Side-chain changes in a nanobody against MtrA

The target was the DNA-binding response regulator MtrA from Pseudomonadota, possibly a single domain of it: MREPPAMPRSHRQRVKTILVVDDELASAEVLSLILEEEGYRTFCAANGQQGLARVRDVRPHLVVLDYMMPVMNGAEMGAALRASADTRDIRILMNSSLPEDAVRTHFSKYDAFLRKPYNVDVALTLIAKLLNGDQQLR

The starting binder was a nanobody: QVKLEESGGGLVQAGGSLRLSCAASGSTSSIKYMGWFRQAPGKEREFVADIRWSNGRTYYADSVKGRFTIYRDNYKNTVYLQMNSLKPEDTAVYYCNAPLSSFSGAYWGQGTQVTVSS

Computed backbone of the complex, before any changes:
Amino acid sequence: MREPPAMPRSHRQRVKTILVVDDELASAEVLSLILEEEGYRTFCAANGQQGLARVRDVRPHLVVLDYMMPVMNGAEMGAALRASADTRDIRILMNSSLPEDAVRTHFSKYDAFLRKPYNVDVALTLIAKLLNGDQQLR
Amino acid sequence: QVKLEESGGGLVQAGGSLRLSCAASGSTSSIKYMGWFRQAPGKEREFVADIRWSNGRTYYADSVKGRFTIYRDNYKNTVYLQMNSLKPEDTAVYYCNAPLSSFSGAYWGQGTQVTVSS
């Protein structure tokens, strides 16, 4: 038996909200569950139009954004997020089966890119850096 | 269909406490989270706190963590928000919210006013 470890500062591990936007519903749910296990609060949307409505409702810190989606694709949603003062600072992780060069032709104002298929540990590390590696408080 | 009914709002002095309640009725099996957002005049609606329905895990906005506690009563389909150490900046209409596990929609209550006087 040992004394309890010094408590990590719980307010330093503040919960972040992540919106996963992907028309492949099973994949979105799997990533959402993985992110919940990491301590994130998560939501899903099946296209950019639903994604924008969810952004207004849940105010995420990060959007994990697929490119190829019906109704409104990832470039259209990303552009809409950057166009409004209310949402332009939301972090965007583009998560696409297309090469980054192809995506950048249509939308380049994202914070990071993750090509599908991806390693889960790589995705989690990148997401953590986007949400907690804001060294802007330097 | 899910219907959400809030109660418990009111006027309170800074440093005081209020407890909000939200009762869900109808077909509640599809609810993913249940909790609260708030909207102050002239501001965008913002997340406050909620509970992941399947496992009871709680989530809080940074601005309320440590002061607000959310909990549920499983057999009543009701969530409560205990708001302690209230500040004038907590003044807002508080909306009960229940996002669905499907990718389509969420339910919202009509809102209850919380006013914190300085």

Residues are numbered sequentially along each chain, not by an antibody scheme. The site centred on the target's R41–A45 strand, with one helix carrying L25, L33 and E36 and another carrying R54, D57 and V58. The binder met it with all three CDRs and part of its framework. Every structure and binding outcome here was predicted rather than measured. Each mutant was built on, and compared with, the best design so far, called the incumbent.

Mutant 1. Checked in silico, P99I/F103L looked like a downgrade. In CDR3, P99 had rested on target F43, while F103 lay among target L25, A28, E29 and C44–A46. The mutant could not be placed reliably on the target, and neither change could be blamed individually.

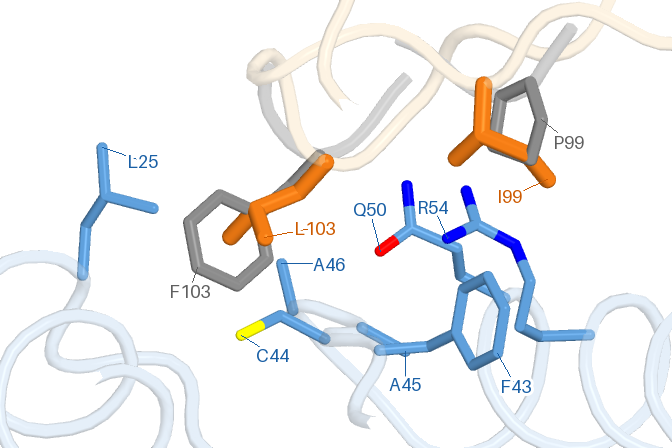
P99I/F103L near target L25, F43 and C44–A46, with old side chains gray, new ones orange and target residues blue. Each close-up shows one of several predicted models, with close polar atoms joined by dashes; a bond that most other predictions lack is treated as absent in the text.

Mutant 2. Predicted binding after Y59S was weaker. The CDR2 tyrosine had lain against target V15 and R41, and with serine the pose became uncertain. A side chain that small probably could not cover the valine and the arginine's long stem.

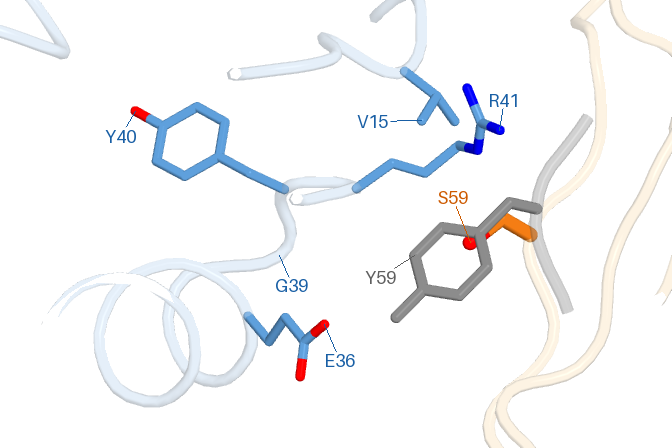
Y59S with target V15, Y40 and R41.

Mutant 3. P99F was predicted to come out far ahead of the incumbent, and replaced it. Proline had reached only target F43, whereas phenylalanine also reached D57 and V58. Bridging strand and helix with a large ring apparently outweighed the loss of some framework contacts, including binder W108 against target D57.

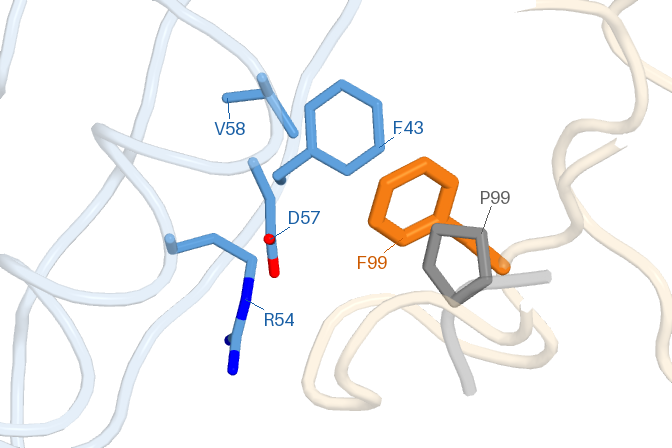
P99F with target F43, D57 and V58.

Mutant 4. The S102R variant looked like a worse binder in the model and was dropped. This CDR3 serine had hydrogen-bonded to target E29 and paired backbone to backbone with target C44. Arginine held no lasting contact, which suggested that it was not accommodated in this setting.

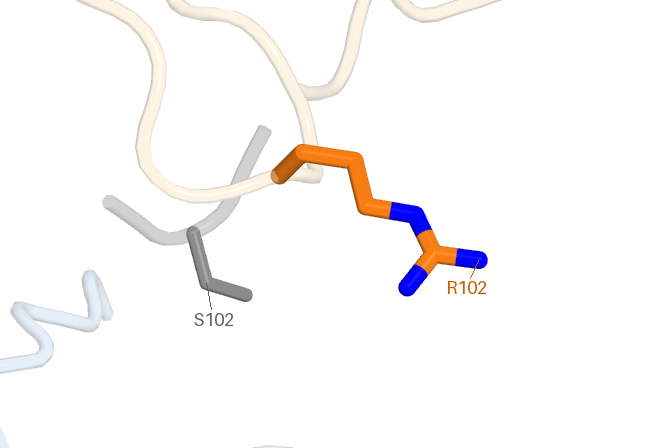
S102R, with the old binder laid onto the new pose and no target residue close enough to draw.

Mutant 5. With G105P installed, the binder was predicted to be superior, and it became the incumbent. Both glycine and proline only grazed target R54 and D57, so contacts did not explain the gain. Proline restricts the backbone and may have steadied CDR3 in a useful shape.

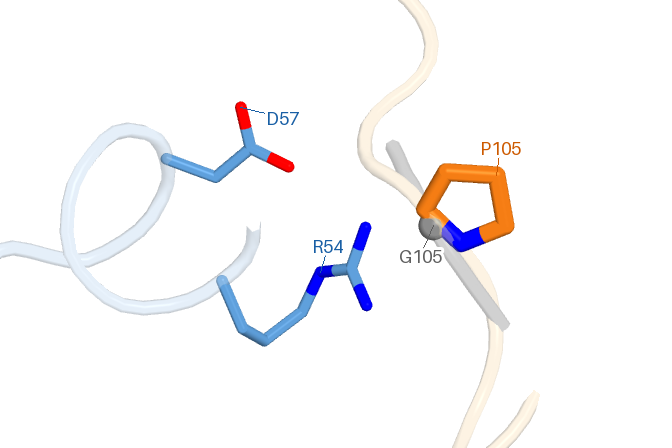
G105P with target R54 and D57.

Mutant 6. S102R, tried on the new incumbent, was annotated as probably a far worse binder. Arginine kept serine's backbone pairing with target C44, lay against E29 and L33, hydrogen-bonded to S32 and formed a salt bridge with E36. Binder Y33, however, lost contact with target R41. Since Y33 also bonded to target E36, the two large side chains may have crowded each other.

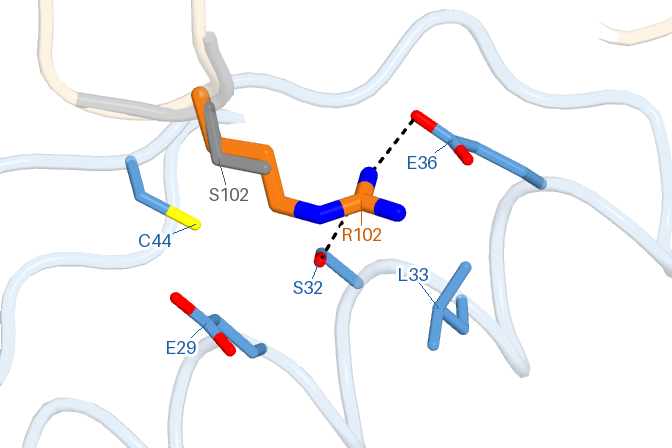
S102R with target E29, S32, L33, E36 and C44.

Mutant 7. Checked computationally, L100K looked like a downgrade. Neither leucine nor lysine at this CDR3 position stayed in touch with the target, so the interface offered no explanation. Leucine may have helped support the loop itself.

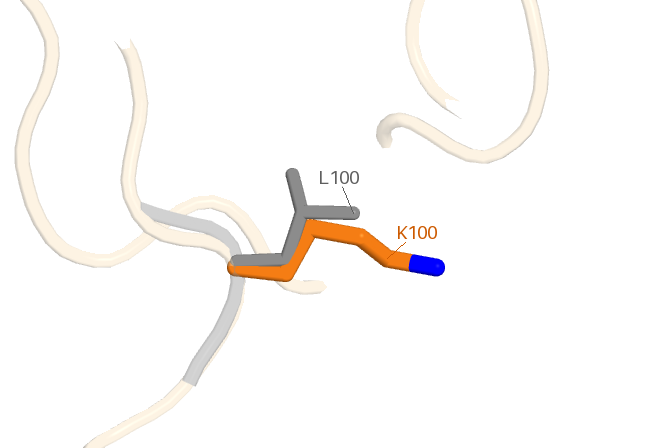
L100K, with no target residue near enough to draw.

Mutant 8. Modelled binding after A106N was much weaker. The CDR3 alanine had sat against target D57 and bonded to it through its backbone. Asparagine also hydrogen-bonded to D57, but binder F99 lost that residue and binder S102 lost its pairing with target C44. The larger side chain seemed to shift the loop.

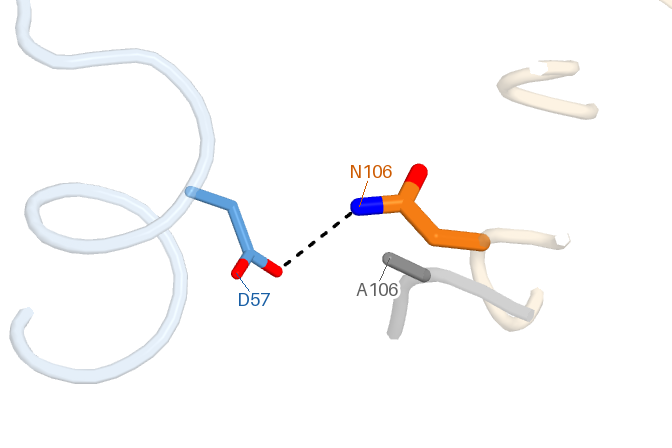
A106N with target D57.

Mutant 9. S104P was expected to fall far behind the incumbent. Serine had only brushed target R54, yet with proline no dependable pose emerged. Proline lacks an amide hydrogen and permits few backbone angles, which may have conflicted with the shape CDR3 needed here.

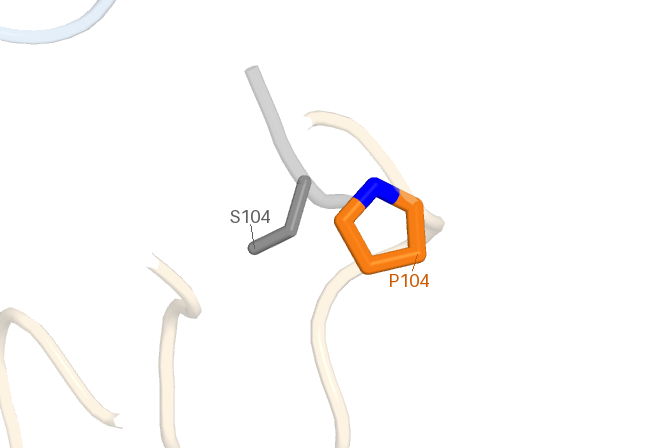
S104P, with the variant laid onto the earlier design's pose and no target residue close enough to draw.

Mutant 10. The F99L variant looked like a much poorer binder in the prediction. Leucine kept target F43 but fell short of D57 and V58, and binder Y33 lost its bond to the backbone of target T42. New loop contacts with target R54 and E29 did not compensate. Reach apparently mattered as well as hydrophobicity.

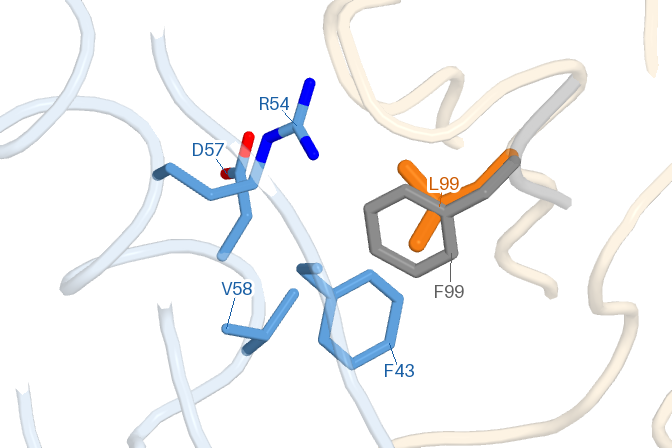
F99L with target F43, D57 and V58.

Mutant 11. With R57G/A106I installed, the binder was predicted to be greatly inferior. In CDR2, glycine gave up arginine's contact with target G39. Isoleucine lay against target R54 and D57 but lacked alanine's backbone bond to D57, and binder Y33 lost its bond to target E36. Either change could have been responsible.

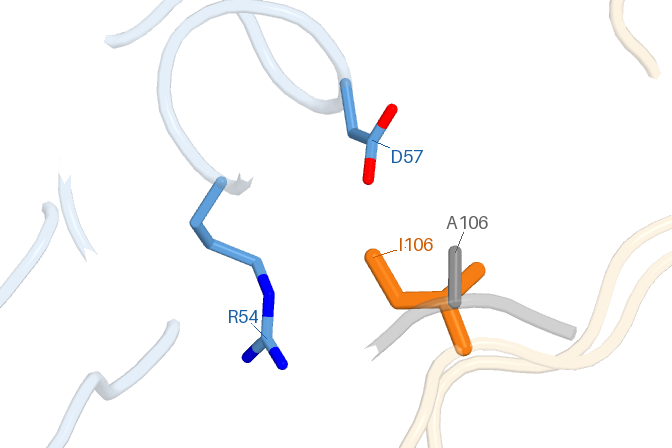
A106I with target R54 and D57.

Mutant 12. Y33W was annotated as probably binding far more weakly. Tryptophan preserved the CDR1 tyrosine's contacts with target R41 and F43 but lost its hydrogen bonds to E36 and the T42 backbone. Binder K32 also let go of target T42. The bigger ring apparently occupied the space without satisfying those polar groups.

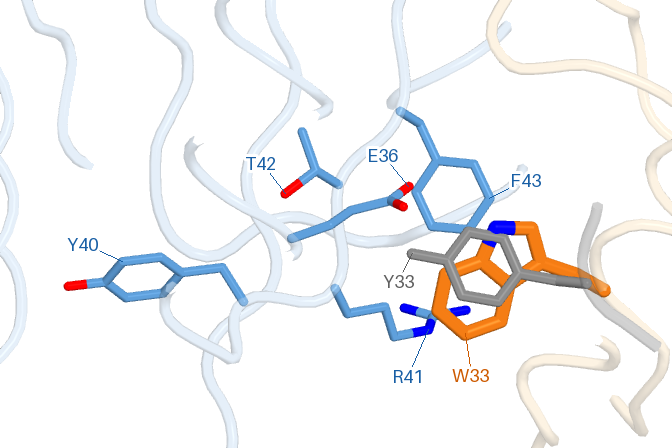
Y33W with target E36, R41, T42 and F43.

Mutant 13. Checked in silico, Y33V/S102R looked like an upgrade, and it became the incumbent. Valine gave up tyrosine's hydrogen bonds and only skimmed target F43. R102 kept the pairing with target C44, lay along L33, formed a salt bridge with E36 and hydrogen-bonded to T42. Binder K32 lost target E36 and T42, while binder R57 gained a salt bridge with target E37. S102R alone had fared badly on this same background, so valine probably made room for arginine to take over tyrosine's partners. Y33V was never tried alone.

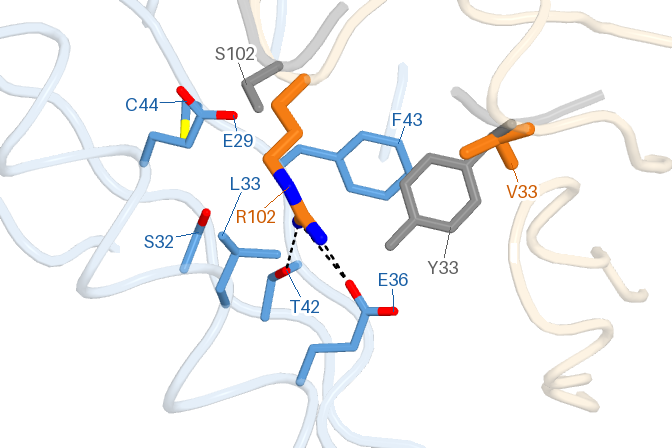
Y33V/S102R with target L33, E36, T42, F43 and C44.

Mutant 14. Computed binding after V33I/Y59T was much weaker. Isoleucine sat more fully against target F43. Threonine kept target V15 and R41 but lost tyrosine's contact and backbone hydrogen bond with Y40, and binder D50 no longer lay against target R41. The result echoed Y59S, although the two changes were not separated.

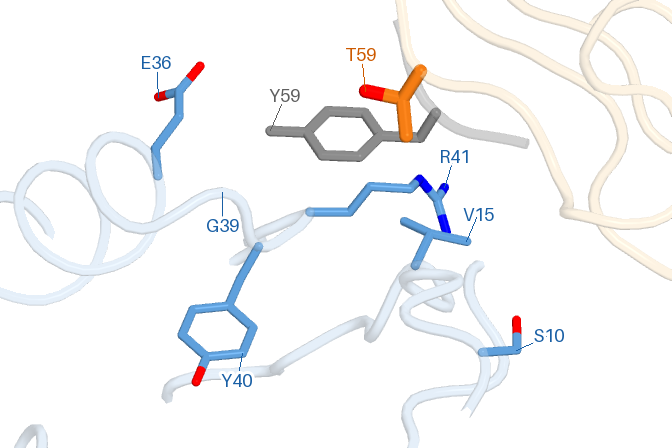
Y59T with target V15, Y40 and R41.

Mutant 15. F99I was predicted to finish far behind the incumbent. Like leucine, isoleucine touched target F43 but missed D57 and V58. Binder R102 also lost target L33 and its salt bridge with E36, suggesting that the ring at 99 helped position the rest of the loop.

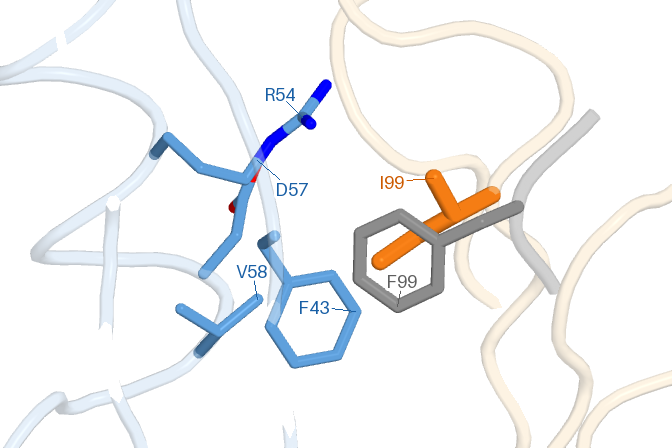
F99I with target F43, D57 and V58.

Mutant 16. The F99L/R102S variant looked like a far worse binder when modelled. Leucine again reached only target F43. Serine exchanged arginine's contacts with target L33, E36, T42 and C44 for a backbone bond to R54. F99L had already been costly alone, so serine's share of the loss remained unclear.

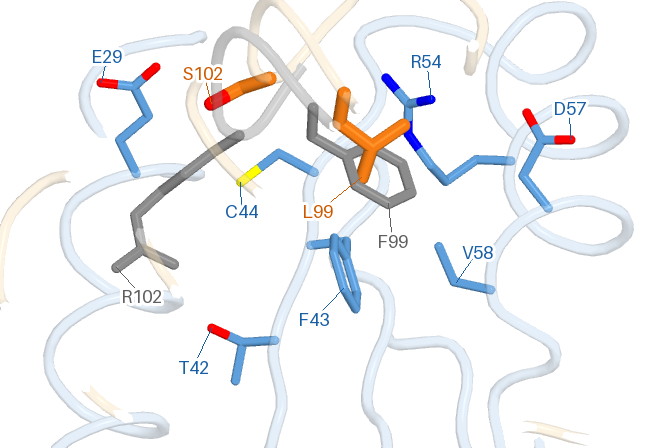
F99L/R102S with target T42, F43, C44, R54, D57 and V58.

Mutant 17. With T58L/F103Y installed, the binder was expected to be inferior. Position 58 in CDR2 made no persistent contact in either form. Y103 gained a hydrogen bond to the backbone of target L25 but lost phenylalanine's contact with A28. A hydroxyl may have suited this largely nonpolar patch poorly, though T58L could also have contributed.

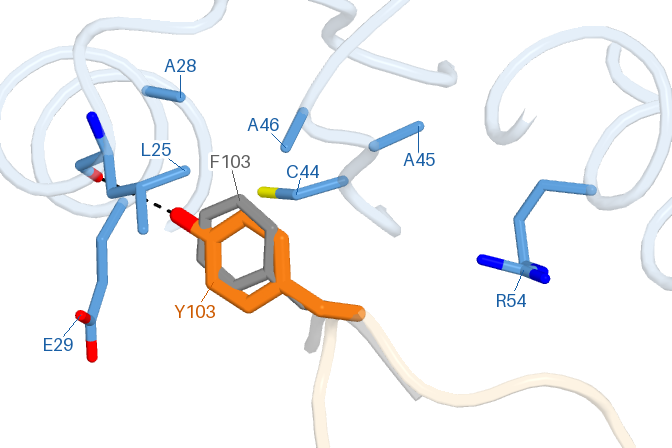
F103Y with target L25, A28, C44 and A45.

Mutant 18. F99L/R102T was annotated as probably a much weaker binder. Leucine missed target D57 and V58, threonine retained none of arginine's contacts, and binder F103 slipped off target A28. CDR3 seemed to loosen on both helices, but the two changes could not be weighed separately.

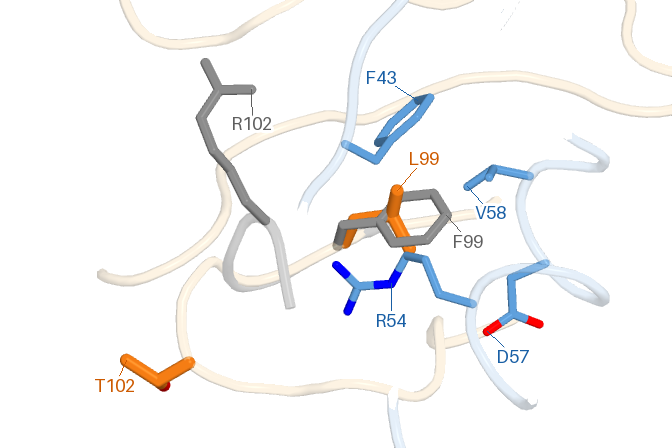
F99L/R102T, with the old binder laid onto the new pose, beside target F43, R54, D57 and V58.

The best design overall was mutant 13, which carried Y33V/P99F/S102R/G105P. It had a confidently modelled interface and was predicted to bind far better than the start.

Its sequence was: QVKLEESGGGLVQAGGSLRLSCAASGSTSSIKVMGWFRQAPGKEREFVADIRWSNGRTYYADSVKGRFTIYRDNYKNTVYLQMNSLKPEDTAVYYCNAFLSRFSPAYWGQGTQVTVSS

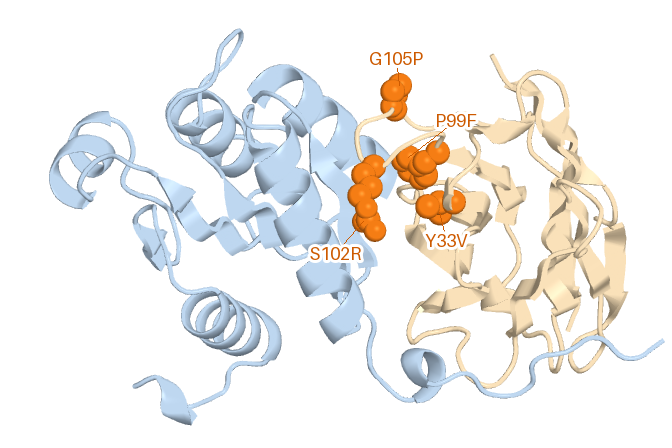
The final complex, with the target pale blue, the binder pale orange and side chains that differ from the start as orange spheres.

For this target, the predictions favored an interface built around CDR3. The clearest preference was an aromatic ring at binder position 99, long enough to span target F43, D57 and V58. Arginine at 102 served target E36 and T42 while pairing with the C44 backbone, but was favored only alongside the smaller valine at 33. Proline suited 105, and small alanine suited 106, beside target D57. Phenylalanine remained at 103, against target L25, A28, C44 and A45, although its replacements were tried only in pairs.

Outside CDR3, the predictions favored tyrosine at binder position 59, over target V15, Y40 and R41. The best model also matched charges, with binder R52 and R57 facing target E36 and E37, and binder D50 and D62 meeting target R41 and R14, though these pairings were not tested singly. The changes to avoid were aliphatic residues at 99, arginine at 102 beside tyrosine at 33, tryptophan at 33, a small residue at 59, lysine at 100, proline at 104 and asparagine at 106.